Minibinder design against a Micromonosporaceae aldolase

Target, 2-dehydro-3-deoxyphosphogluconate aldolase: MAILRGLSPSETVELANRAWDAGVSLLEVPIGRPEHVAALTATVAAGAERGQLVGAGTVITREQVRVAAQAGARYTVAPGFDPAVLAASLAAGLPHLPGVGTATEVQRAQSAGCGWVKAFPATALGTAWFQAIQGPFPDLQYVATGGLTVDTVPGFLAAGARVAAVGTGLADPGQYERLVALVKSHSG

Starting binder, 66 residues: MDFLLEMFLSMMNTNPKFRKVLGKNLKKFLRSVSKSTRFFYEGKSFSPSELIDYLEKKGIIEKDDR

Computed backbone of the complex, before any changes:
Amino acid sequence: MAILRGLSPSETVELANRAWDAGVSLLEVPIGRPEHVAALTATVAAGAERGQLVGAGTVITREQVRVAAQAGARYTVAPGFDPAVLAASLAAGLPHLPGVGTATEVQRAQSAGCGWVKAFPATALGTAWFQAIQGPFPDLQYVATGGLTVDTVPGFLAAGARVAAVGTGLADPGQYERLVALVKSHSG
Amino acid sequence: MDFLLEMFLSMMNTNPKFRKVLGKNLKKFLRSVSKSTRFFYEGKSFSPSELIDYLEKKGIIEKDDR
């Protein structure tokens, strides 16, 4: 997964196209600030040309759900779990990926029908957190998010995260080359 | 692609109040991807149109009103 935070519309589209070219199909554009909505809208338009879908990130209010839906996002992502945001997203017809970091949050997300959760911040939680949480919650799928680099991704996947998210480090050509190699090694 | 399919189906299963609106948007999603896209569901491979037909036959999503 690629998270394209805090960039201009043209920079976001450029990195989105790079991520899609590398075979990264899961992409989110955070809208925690109103000025970031233009980047989401532009990325949705670019994705439509390629048959690729875009999620809105940092959707933590009902207003942000409405903004994300109007911009053409196909799912919503949050750093935490709020049942009111979940309900608003579902009422708009958009699946929701909530963030968790504790067993209580995982349990609440599961009870609300979230088969997928974002584990945030993954580097602070550690790979051991992913190994441990699957004991009591074996049926959920985990997205490792926050502080990962291309080099640390394999450790989180091996610990049981089904998806690992990287940020705007894709702009660095060295990191991009390593990402391409990583995706090829895990797509077989 | 399977990520988003799985999220829709999980939410629909646990949240019957929103099943109709989620199912409608699941069809919109499946219609928006390349026709050559493959989805793996229940151990089978589907094109987007084949998966729509399958889910309608299973009663998981509603057929179009026309």

The target site combines strand residues Leu26, Tyr75 and Trp116, a helix bearing Leu90 and Ala91, and loops containing Leu53, Arg74, Gly93–Leu97, Gly113–Gly115 and Arg162. The binder meets it with two helices and their connecting loop. All structures and outcomes here are computed by a model, not measured. Each mutant is made from, and compared with, the best design so far, called the parent sequence. Replacements are always in the binder.

Mutant 1. Glu6Phe + Val21Ile. Glu6, in the first helix, hydrogen-bonds to target Trp116 and forms a salt bridge with Arg162; Val21, in the second, rests against target Gly93. With this pair included, the binder is predicted to underperform the parent sequence. Phe6 only grazes Trp116, while Ile21 adds target Ala92. Losing the glutamate's polar interactions is a plausible cause, though neither replacement is tested alone.

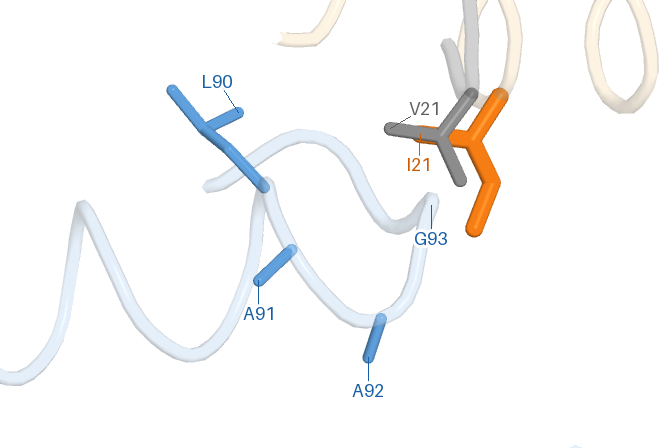
Val21Ile near target Ala92 and Gly93, with the old side chain gray, the new one orange and target residues blue. Dashes in these pictures mark polar contacts in a single prediction; the text goes by what most predictions agree on, which may be fewer bonds.

Mutant 2. Thr14Ala + Val21Pro. Thr14 ends the first helix against target Gly113, and Val21 touches target Gly93. For this binder, the pair is predicted to be binding-neutral and is not kept. Ala14 still meets Gly113, while Pro21 skims the surface, suggesting that neither original side chain is essential.

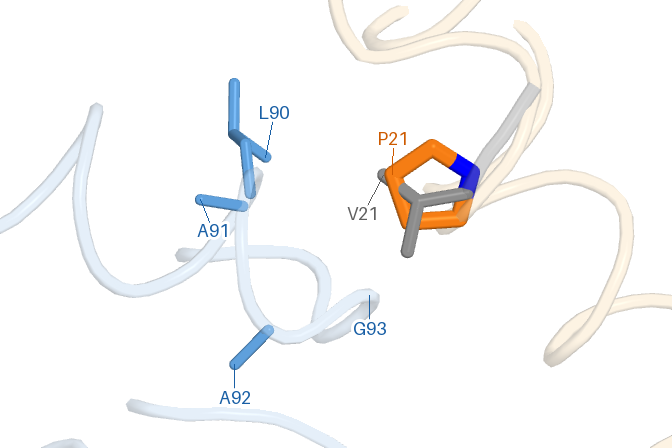
Val21Pro beside target Leu90, Ala91 and Gly93.

Mutant 3. Asn25Met + Lys28Tyr. In the second helix, Asn25 hydrogen-bonds to the backbone of target Gly93, and Lys28 brushes target Arg74. When both are introduced, the modelled complex is weaker. Tyr28 lies against Arg74, and Met25 still touches Gly93 but cannot donate a side-chain hydrogen bond, which may explain the decline.

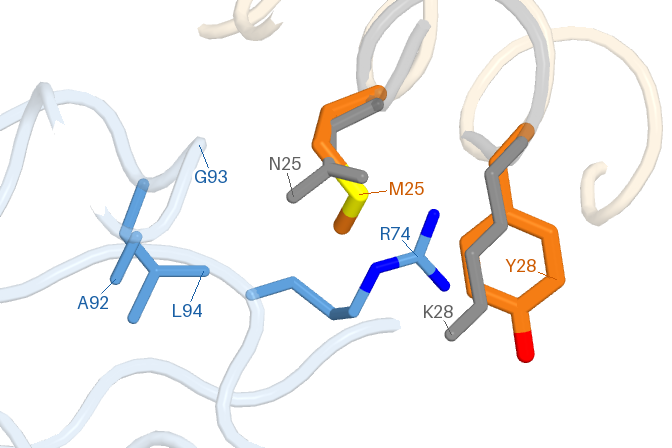
Asn25Met + Lys28Tyr with target Arg74 and Gly93.

Mutant 4. Ser32Ala. Ser32, late in the second helix, makes only glancing contact with target Gly51, Leu53 and Arg74. With alanine there, the binder is expected to track the parent sequence closely, and the parent stays. The contacts remain faint, so the hydroxyl seems to contribute little.

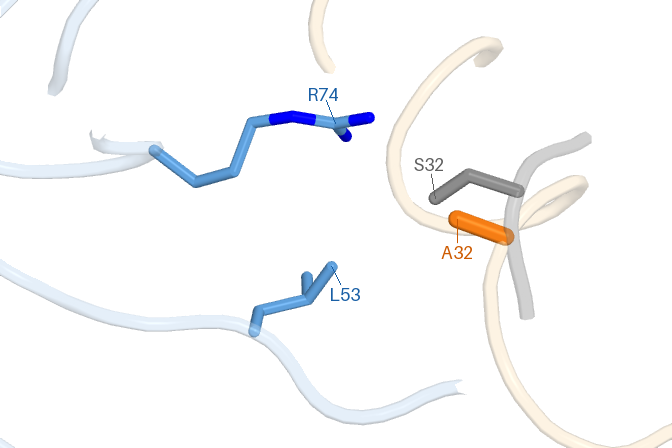
Ser32Ala near target Leu53 and Arg74.

Mutant 5. Phe3Met + Phe18Tyr. Phe3, early in the first helix, sits against target Leu26, Tyr75 and Trp116; Phe18, in the connecting loop, covers target Leu90 and Ala91. The pair helps predicted binding, and this mutant becomes the parent sequence. Met3 gives up Tyr75 but reaches Leu97 and Val143, while Tyr18 keeps the same partners. Flexible methionine may fit this hydrophobic patch better, but the credit cannot be divided.

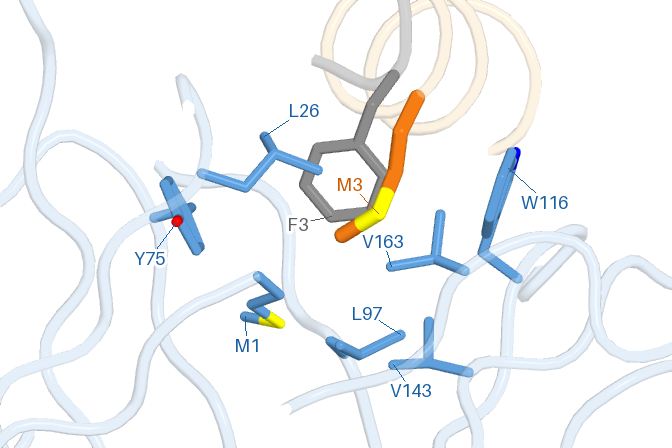
Phe3Met among target Leu26, Tyr75, Leu97, Trp116 and Val143.

Mutant 6. Met3Asp. Met3 contacts target Leu26, Leu97, Trp116 and Val143. When aspartate is introduced, the computed complex is about as tight as before, and Met3 stays. Asp3 loses Leu97 and Val143 but forms a salt bridge with target Arg162, and neighboring contacts along the helix rearrange. Charge pairing may offset the lost hydrophobic contact.

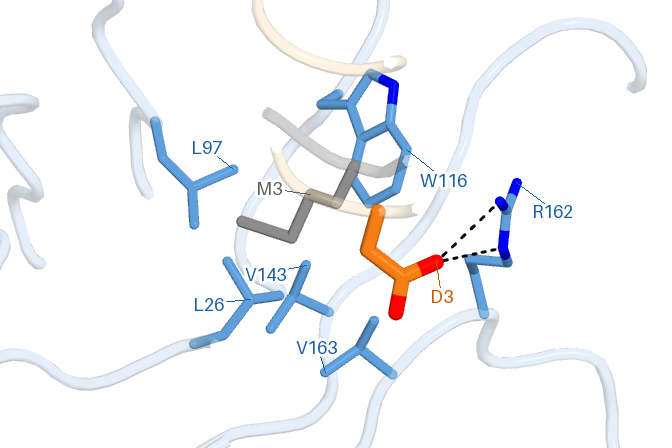
Met3Asp with target Leu26, Trp116 and Arg162.

Mutant 7. Ser32Asp. Ser32 is still only loosely in touch with target Gly51, Leu53 and Arg74. As long as Ser32Asp is included, the binder is predicted to outbind the parent sequence, so it is carried forward. Asp32 forms a salt bridge with Arg74, likely turning an idle position into a useful one. Its charge may also ease the repulsion from binder Lys28, now close to that arginine.

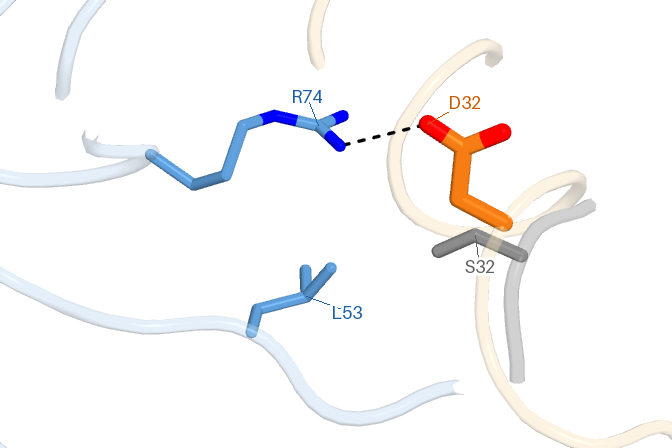
Ser32Asp beside target Leu53 and Arg74.

Mutant 8. Asp32Asn. Asp32 is paired with target Arg74. For this binder, the replacement hinders predicted binding, and Asp32 stays. Asn32 has nearly the same shape but no charge, and only brushes target Gly51 and Arg74. Together with the serine and alanine results, this points to negative charge as the useful feature.

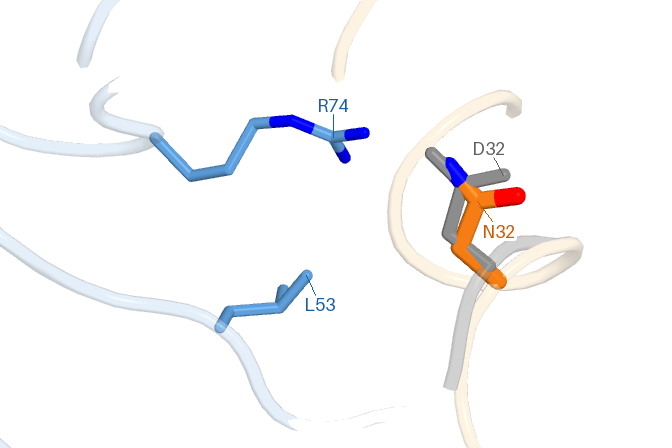
Asp32Asn near target Leu53 and Arg74.

Mutant 9. Ser10Gln. Ser10, in the first helix, hydrogen-bonds to the backbone of target Gly113 and Gly115. When glutamine is introduced, the modelled complex is essentially no different, and Ser10 stays. Gln10 leans on Gly115 without those bonds. Binder Thr14 gains a bond to Gly113, perhaps compensating, although Asn15 loses its bond to target Ala112.

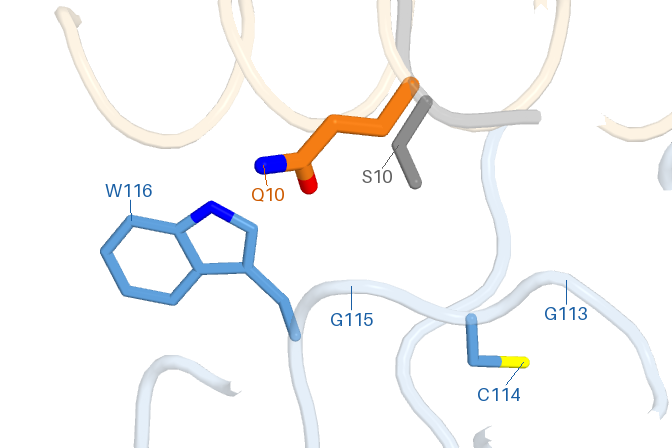
Ser10Gln along target Gly113 to Trp116.

Mutant 10. Phe8Lys + Met11Ala. Both sit in the first helix, Phe8 against target Pro95 and Met11 among target Leu86, Leu90, Pro95, His96 and Cys114. With the pair included, the binder is predicted to fall far below the parent sequence. Ala11 scarcely reaches Leu90, and binder Ser10 and Asn15 lose their hydrogen bonds to the target backbone. Lys8 keeps Pro95 and bonds to the backbone of Arg74, but brings like charges together. An emptied pocket and repulsion could both contribute.

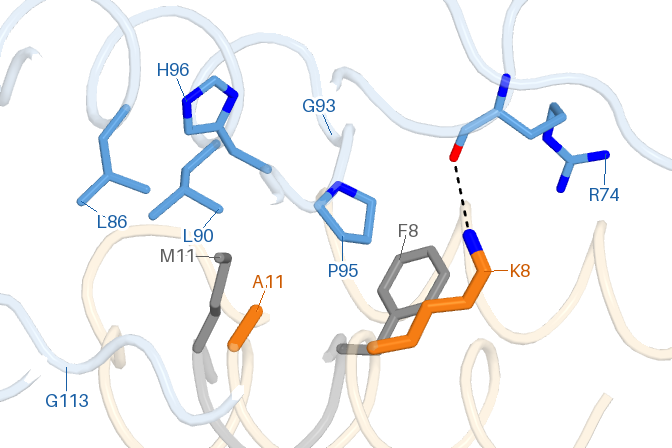
Phe8Lys + Met11Ala with target Arg74, Leu90, Pro95 and His96.

Mutant 11. Tyr18Glu + Lys28Glu. Tyr18 covers target Leu90 and Ala91, and Lys28 lies against target Arg74. For this binder, the pair hinders computed binding and is dropped. Glu18 loses Ala91, and Glu28 forms no salt bridge, hardly reaching Arg74. Exchanging an aromatic ring for a charge on a nonpolar surface may cost more than relieving repulsion gains.

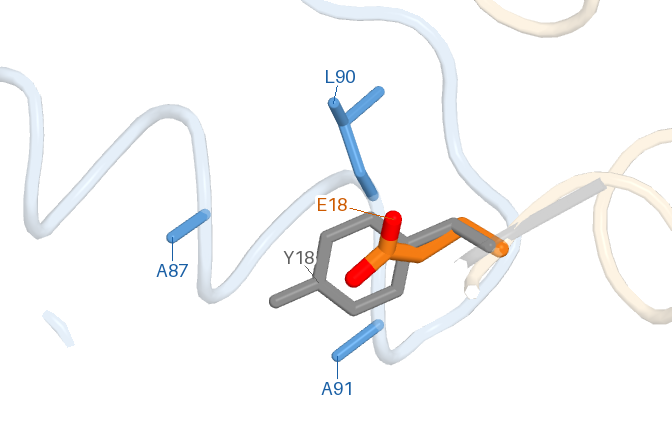
Tyr18Glu over target Ala87, Leu90 and Ala91.

Mutant 12. Met11Gln. Met11 fills the pocket lined by target Leu86, Leu90, Pro95, His96 and Cys114. When glutamine is introduced, the predicted complex is tighter, and this becomes the parent sequence. Gln11 keeps Leu90 and Pro95 and hydrogen-bonds to the backbone of His96, while its own backbone bonds to that of Gly113. Glutamine probably preserves the reach that alanine lacks while satisfying a polar group that methionine cannot.

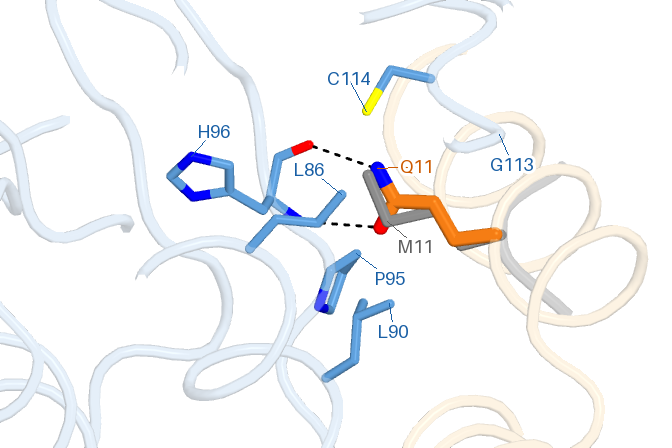
Met11Gln among target Leu90, Pro95, His96 and Gly113.

Mutant 13. Lys28Arg + Ser34Asn. Lys28 touches target Arg74, and Ser34, in the loop after the second helix, grazes target Gly51. With both included, the binder is expected to stay close to the parent sequence, which is retained. Arg28 keeps the same contact and like charge, and Asn34 only skims target Arg50 and Gly51, so the chemistry seems little altered.

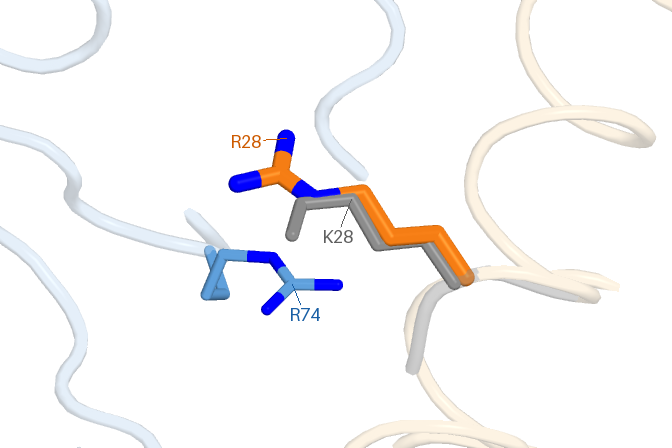
Lys28Arg next to target Arg74.

Mutant 14. Ser10Asp. In this parent, Ser10 hydrogen-bonds to the backbone of target Gly113. The replacement is binding-neutral in the model and is not kept. Asp10 bonds to the backbone of Gly115 instead, apparently an even exchange.

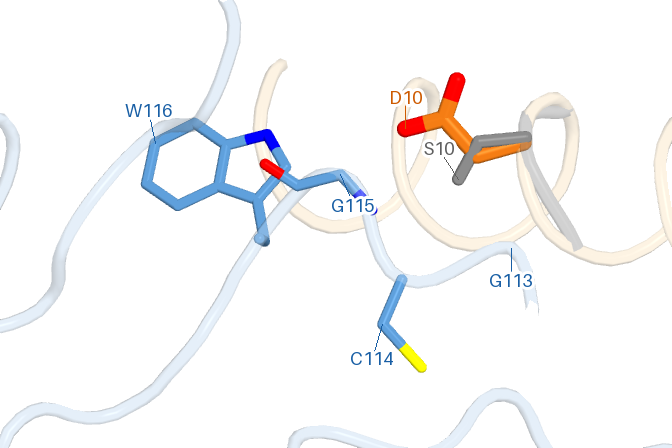
Ser10Asp beside target Gly113 and Gly115.

Mutant 15. Phe8Trp + Phe29Asn. Phe8 rests against target Pro95, and Phe29, in the second helix, against target Leu53. When both are introduced, the computed complex is weaker, and the parent stays. Trp8 keeps Pro95, and Asn29 keeps Leu53 while hydrogen-bonding to Arg74. Binder Thr14 loses contact with target Ala112, and Lys28 with Arg74. Reduced hydrophobic cover or the bulkier ring could be responsible; the contacts do not settle it.

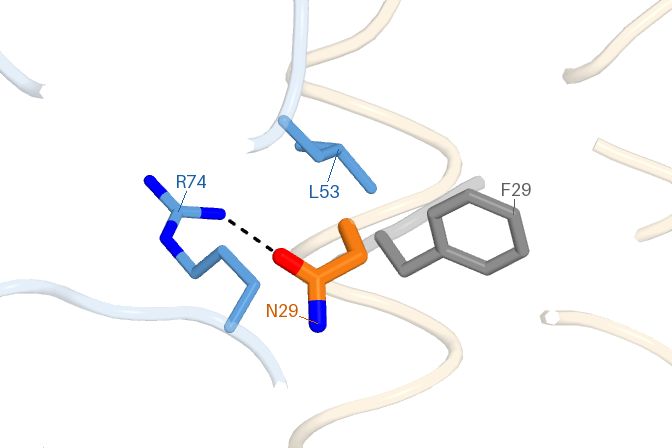
Phe29Asn with target Leu53 and Arg74.

The best design is mutant 12, carrying Phe3Met + Met11Gln + Phe18Tyr + Ser32Asp. Its interface is modelled with confidence, and its predicted binding is far better than the starting binder's.

Final sequence: MDMLLEMFLSQMNTNPKYRKVLGKNLKKFLRDVSKSTRFFYEGKSFSPSELIDYLEKKGIIEKDDR

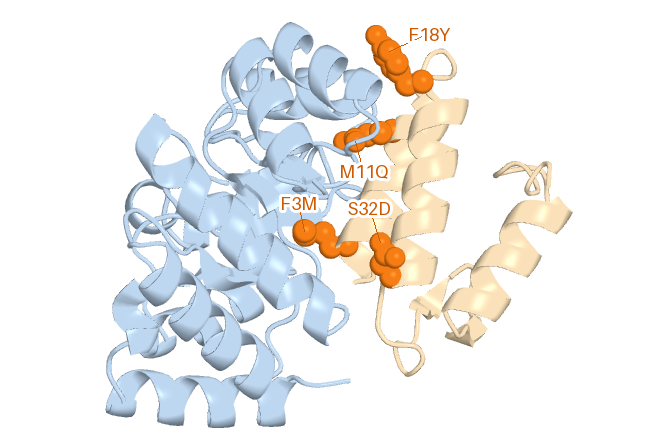
The final complex, with the target pale blue, the binder pale orange and side chains that differ from the start as orange spheres.

For this target, the predictions favor hydrophobic contact supported by well-placed polar groups. The clearest preferences are glutamine at binder position 11, reaching the backbone of target His96, and a negative charge at 32, facing target Arg74. Binder Met3, Leu4 and Met7 cover the target patch around Leu26, Tyr75, Leu97 and Trp116, although aspartate serves about as well at 3. Binder positions 10, 14, 21 and 34 tolerate some variation.

On the less certain evidence of paired replacements, the predictions also favor keeping binder Glu6 near target Arg162, Asn25 at the Gly93 backbone, and aromatic rings at 8, 18 and 29 against target Pro95, Leu90 and Leu53. They argue against removing the charge at 32, shortening 11 while making 8 positive, and making both 18 and 28 acidic.